The target is subunit F of an A-type ATP synthase from the Asgard group, possibly just one domain of it.

Target sequence: MKITAVADEDTVLGLKLAGVNETYIVNTPLEAESKIRELSTRSDVGLIIITEQLGSKIRKLIQDIIRKGVPIILEIPDKTGALKEAEDPIRELVKKAVGVDIKIGKHR

Starting binder: SSSTFELILKFIKDLVEAMENNDKEAIRKLVKEAKEDLKKAKNPEEKRAIKRFIKAPEKLLKL

Modelled complex:
């Protein structure tokens, strides 16, 4: 069973360091869709790791794979989104309490 | 210091090692630890992220 990843360059670098050896750098939803389709047809692939940002742009394909049950899809925040979440969670709570509306790329 | 991304990578590292070793007990421990972290999480977005992370190892245990 192989573990694979499809993500932006910075996330792929981190996943390689975490021990994911078959990684693919993609920058667009079209590239991600093409690679996920290819990986989903391989019987030796058990797990596909993808960023939430890319996965959200190819939701129909992701849902089709989930319905089949294999390969298993693991969606993670990309490095940029994870950095924003870790930057200051207390600050985000305070901003909500005082009604400051900040666009941090969470809206579509 | 640790960041959210480093914590995500730590989880992935442990999951990859468990899968490579075919170690279902290690996968069960990862799920248990994530559920404990979910109880401690105060941020709704952090809770959603943890819930999403738990799904993959839970499915792997059923294989």
């Amino acid at each position: 069973m192989k573990i694979t990843a499809v993500a932006d360059e910075d996330t792929v670098l981190g996943l390689k360091l975490a021990g994911v050896n078959e990684t693919y750098i993609v920058n667009t939803p079209l590239e991600a869709e093409s690679k996920i389709r290819e990986l989903s047809t391989r019987s030796d692939v058990g797990l596909i790791i993808i960023t939430e940002q890319l996965g959200s742009k190819i939701r129909k394909l992701i849902q089709d794979i989930i319905r089949k049950g294999v390969p298993i899809i693991l969606e993670i925040p990309d490095k940029t989104g994870a950095l924003k979440e870790a930057e200051d969670p207390i600050r985000e709570l305070v901003k909500k309490a005082v009604g400051v509306d900040i666009k941090i790329g969470k809206h579509r | 210091s640790s960041s959210t991304f480093e914590l995500i990578l730590k989880f992935i590292k442990d999951l990859v090692e468990a899968m490579e070793n075919n170690d279902k007990e290690a996968i069960r421990k990862l799920v248990k630890e994530a559920k404990e972290d979910l109880k401690k999480a105060k941020n709704p977005e952090e809770k959603r992220a943890i819930k999403r992370f738990i799904k993959a190892p839970e499915k792997l245990l059923k294989l």

None of these binders has been made or tested, so all structures and binding effects are computed predictions.

## Design 1: position 63

The substitution p.Leu63Phe changes the binder's last residue, which rests against target Ile72. The predicted verdict is a loss, so the starting binder remains the template, the best design so far and the basis for the next.

Phe63 touches both Val70 and Ile72, and binder Leu60 reaches target Met1. These added contacts do not explain the loss.

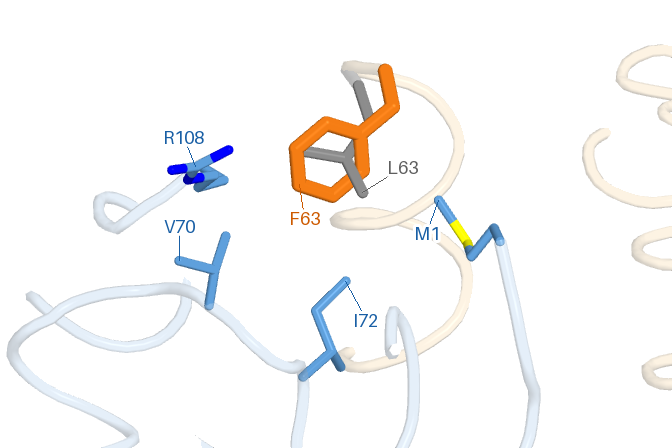
The site of p.Leu63Phe, old binder overlaid on the new pose, with the old side chain gray, the new one orange and target Met1, Val70, Ile72 and Arg108 blue. In every panel, a dashed line is a polar contact in that particular model; the text follows the consensus of the predictions, so the two can differ.

## Design 2: positions 13 and 14

Both parts of p.Lys13Gly/p.Asp14Lys lie in the binder's first helix, where Lys13 leans on target Ala18 and Asp14 has no lasting partner. Introducing them leaves predicted affinity about unchanged, and the template stays.

Gly13 only grazes Ala18, and Lys14 meets target Val98. The binder shifts, bringing its Thr4, Leu7 and Lys10 against target Arg91, Lys95 and Val98, respectively. Meanwhile, binder Ile12 leaves Ala18 and Phe53 leaves Ile76, so gains and losses may cancel.

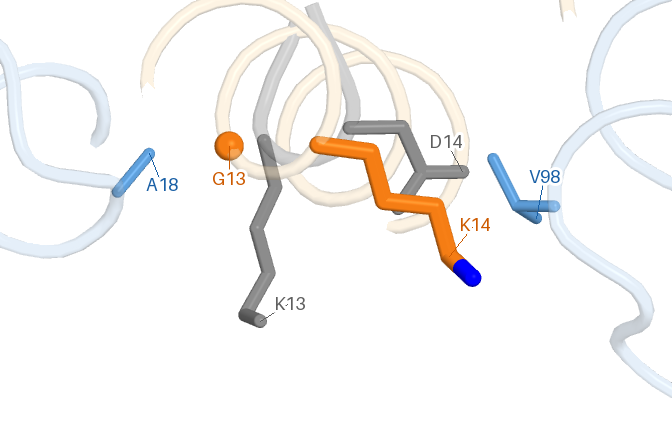
The sites of p.Lys13Gly/p.Asp14Lys with target Ala18 and Val98, old binder overlaid on the new pose.

## Design 3: position 12

In the first helix, p.Ile12Phe replaces a side chain nestled against target Leu15, Ala18 and Ile49. Under this substitution, the interface is expected to become much weaker, and Ile12 is retained.

The binder can no longer be placed reliably on the target. A hydrophobic site that suits isoleucine probably lacks room for a rigid aromatic ring.

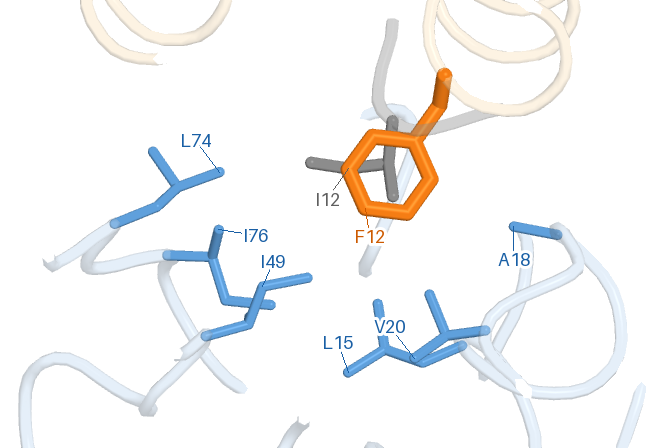
The site of p.Ile12Phe with target Leu15, Ala18, Val20, Ile49, Leu74 and Ile76.

## Design 4: position 9

One helical turn earlier, p.Leu9Ile alters the residue lying over target Gly14 and Leu15. With it, the modelled binder grips the target about the same, and Leu9 stays.

Ile9 has the same partners. This patch of target helix appears to accept either branching pattern in a hydrophobic side chain of this size.

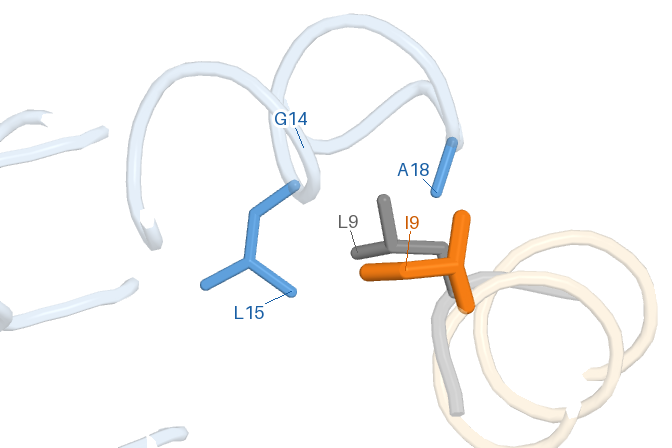
The site of p.Leu9Ile with target Gly14, Leu15 and Ala18.

## Design 5: position 19

Late in the first helix, p.Met19Val shortens a side chain that touches target Met1, Ile3 and Leu47. The computed verdict is neutral, and the template is unchanged.

Val19 keeps Met1 and Ile3 but not Leu47. The binder repositions and its Leu60 meets target Met1, which may compensate for the shorter reach.

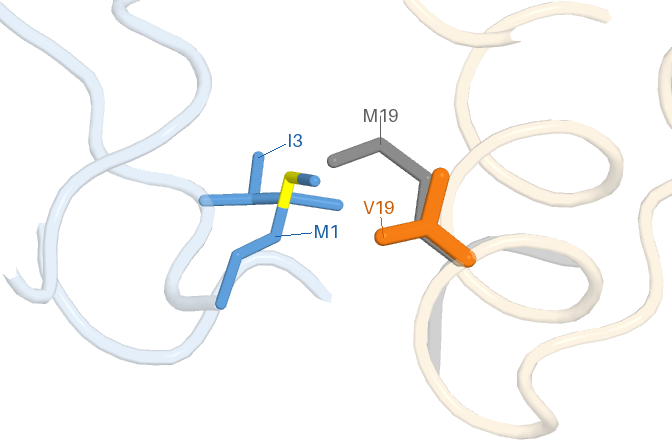
The site of p.Met19Val with target Met1 and Ile3, old binder overlaid on the new pose.

## Design 6: positions 8 and 60

The pair p.Ile8Met/p.Leu60Ile changes first-helix Ile8, which sits against target Ile76 and Pro77, and third-helix Leu60, which covers target Ile72. Introducing it has little effect on predicted affinity, and it is not carried forward.

Met8 holds Ile76 but loses Pro77, while Ile60 stays on Ile72. Both remain hydrophobic, which is probably enough to keep the target's strand surface covered.

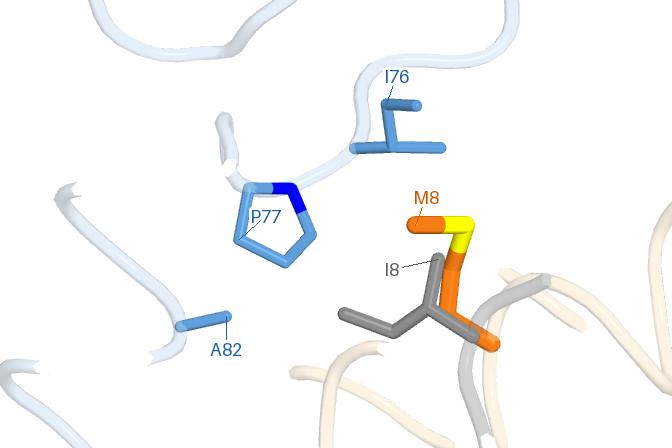
The site of p.Ile8Met with target Ile76, Pro77 and Ala82.

## Design 7: position 50

The substitution p.Ile50Leu affects a third-helix residue with no consistent target contact. Under it, the modelled interface becomes stronger, and this design becomes the template.

Leu50 also stays clear of the target. However, binder Arg48 now lies against target Glu52 and forms a salt bridge with it, and binder Glu45 meets Pro77, while Phe53 loses Ile76. Leucine favors helices more than isoleucine does and may seat this helix better.

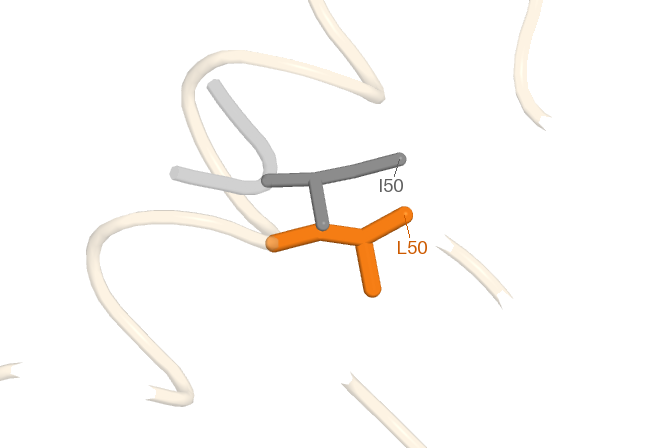
The site of p.Ile50Leu, with no target residue near enough to show.

## Design 8: positions 11 and 36

Next, p.Phe11Met/p.Glu36Ser changes residues in the first and second helices, neither in regular contact with the target. With this pair, the binder is predicted to grip the target much better, and both substitutions enter the template.

Neither new residue gains a steady partner. Binder Ile12 trades target Ala18 for Leu74 and Ile76. Binder Glu45 leaves Pro77, Arg48 packs less closely with Glu52, and Arg52 approaches the similarly charged target Arg59. Repacking within the binder may fit Ile12 better against the target, but neither substitution is tried alone, so the credit cannot be assigned.

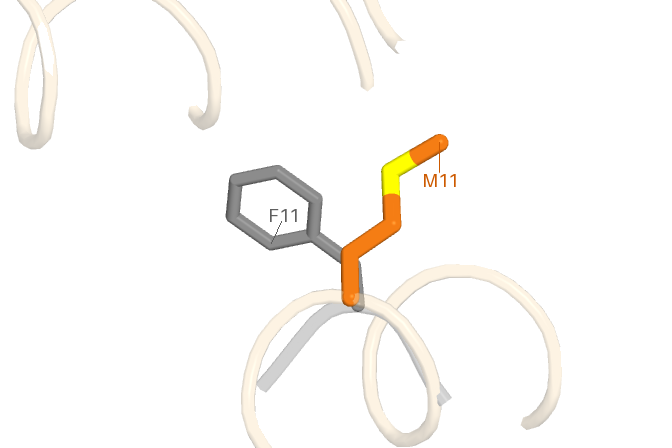
The site of p.Phe11Met, with no target residue close by.

## Design 9: position 52

In the third helix, p.Arg52Lys replaces an arginine that touches and forms salt bridges with target Glu52 and Glu75, close to target Arg59. The predicted verdict is neutral, so Arg52 remains.

Lys52 pairs with Glu52 alone and is no longer near Arg59. Relief from that repulsion may offset the lost attraction to Glu75.

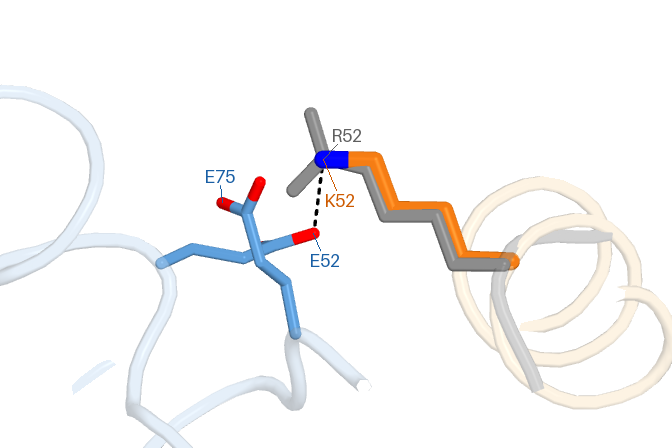
The site of p.Arg52Lys with target Glu52 and Glu75.

## Design 10: positions 51 and 52

In p.Lys51Arg/p.Arg52Lys, the same change to the glutamate-bridging Arg52 accompanies one at Lys51, which has no stable target partner. Introducing both leaves computed affinity essentially unchanged, and the template stands.

Lys52 again keeps only Glu52, and Arg51 finds no partner. Comparison with design 9 suggests that either basic residue serves at position 51.

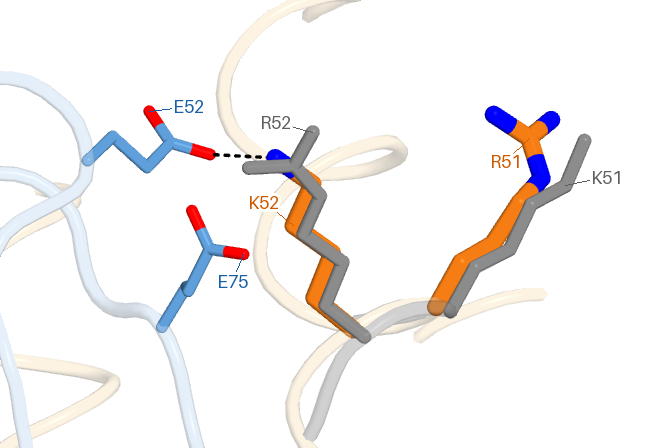
The sites of p.Lys51Arg/p.Arg52Lys with target Glu52 and Glu75.

## Design 11: positions 5 and 13

The first-helix pair p.Phe5Asp/p.Lys13Tyr replaces Phe5, set against target Thr11, Asp78 and Lys79, and Lys13, which rests on Ala18. Under it, the predicted interface becomes far weaker, and both substitutions are dropped.

Asp5 retains only Lys79, while Tyr13 still meets Ala18. Binder Leu9 loses Gly14 and Leu15, and Ile12 loses Leu74. Swapping a broad ring for a small acid near target Asp78 could loosen the helix's hold, although a contribution from Tyr13 cannot be excluded.

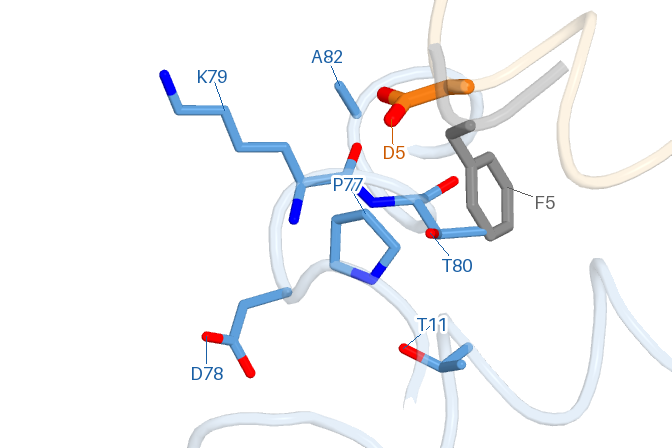
The site of p.Phe5Asp with target Thr11, Pro77, Asp78, Lys79, Thr80 and Ala82.

## Design 12: position 13

Here p.Lys13Gly alone removes the side chain lying on target Ala18. With it, the binder is expected to grip about as well as before, and the template keeps Lys13.

Gly13 hardly reaches Ala18, and binder Val16 loses target Gly19. As design 2 also suggests, the lysine's contact probably contributes little.

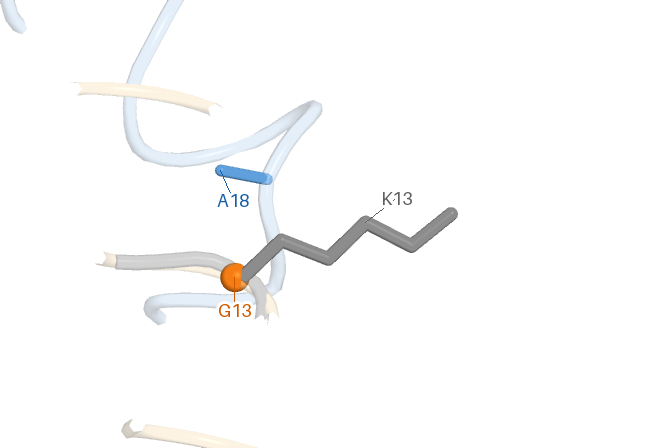
The site of p.Lys13Gly with target Ala18.

## Design 13: position 20

At the end of the first helix, p.Glu20Asp shortens a residue that just brushes target Gly19 and Asn21. The computed verdict is neutral, and Glu20 stays.

Asp20 loses steady touch with this target loop, while binder Leu63 settles against target Met1. The charge is preserved, and the contact given up was probably too faint to matter.

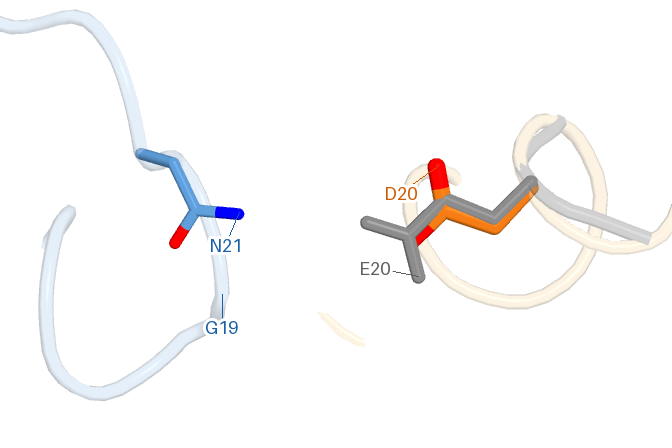
The site of p.Glu20Asp with target Gly19 and Asn21.

## Design 14: position 55

The substitution p.Lys55Ser removes a third-helix charge that has no persistent target contact. Introducing it leaves predicted affinity about the same, so it is not adopted.

Ser55 likewise has no partner, consistent with a position that plays little part in the interface.

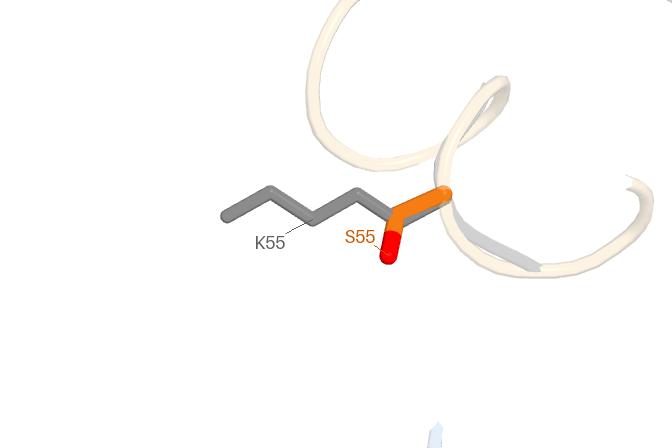
The site of p.Lys55Ser, with no target residue within drawing distance.

## Design 15: positions 8 and 12

In the first helix, p.Ile8Leu/p.Ile12Pro changes Ile8, against target Ile76 and Pro77, and Ile12, against Leu15, Ile49, Leu74 and Ile76. Under this pair, the modelled interface becomes much weaker, and the template is kept.

No dependable binding arrangement emerges. Proline lacks the backbone hydrogen-bond donor a helix needs and removes much of a central side chain. It is the likelier cause, though the two substitutions are not separated.

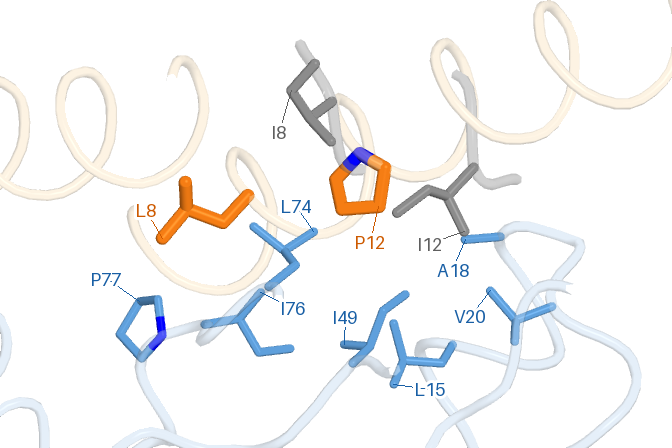
The sites of p.Ile8Leu/p.Ile12Pro with target Leu15, Ala18, Val20, Ile49, Leu74, Ile76 and Pro77.

## Design 16: positions 53 and 63

The pair p.Phe53Leu/p.Leu63Val shrinks third-helix Phe53, which covers target Leu74, and terminal Leu63, which now only skims Met1, Val70 and Ile72. With it, the binder is predicted to grip worse, and neither substitution is kept.

Leu53 still meets Leu74, and Val63 only grazes Val70. Binder Arg52 loses its salt bridge to Glu75 and moves away from Arg59. Since a similar trade is neutral in design 9, reduced hydrophobic coverage may matter more, with either substitution possibly responsible.

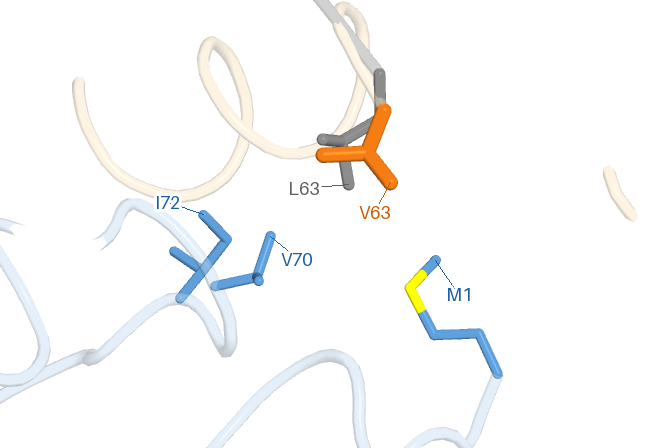
The site of p.Leu63Val with target Met1, Val70 and Ile72.

## What the predictions favor

The best binder is design 8, carrying p.Phe11Met/p.Glu36Ser/p.Ile50Leu. It is predicted to bind far better than the starting binder, with a confidently modelled interface.

Final binder: SSSTFELILKMIKDLVEAMENNDKEAIRKLVKEAKSDLKKAKNPEEKRALKRFIKAPEKLLKL

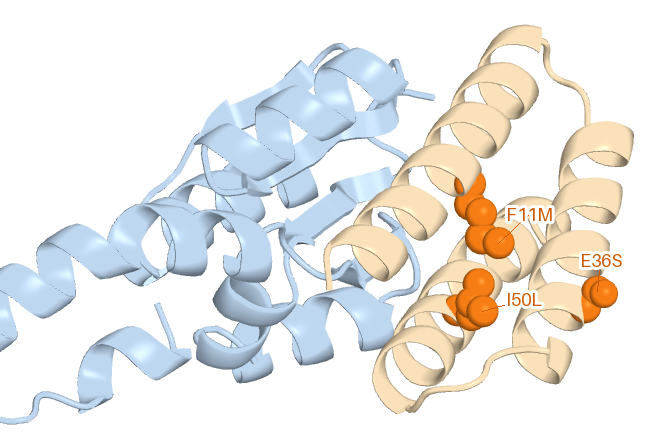
The final complex, with the target pale blue, the binder pale orange and side chains that differ from the start as orange spheres.

The predictions favor a largely hydrophobic face built from the binder's first and third helices. At its center, position 12 suits isoleucine, which touches target Leu15, Ile49, Leu74 and Ile76. Phe5 supplies a broad ring against Thr11, Asp78 and Lys79. Aliphatic side chains at 8, 9, 16 and 19 extend the coverage from target Pro77 to Met1 and Ile3, with conservative swaps tolerated at 8, 9 and 19.

On the third helix, Phe53 and Ala56 cover target Leu74, while Lys59 and Leu60 lie against Ile72. Binder Arg48 and Arg52 supply positive charge for target Glu52, with Arg52 also reaching Glu75, and lysine serves about equally at 52. Binder Lys13, Glu20 and Lys55 appear less demanding. The predicted gains all come from positions outside direct contact, so the residues supporting these helices deserve attention too.

The predictions argue against phenylalanine at 12 or 63 and against shrinking 53 and 63 together. They also disfavor proline at 12 and aspartate at 5, though each is seen only alongside another substitution.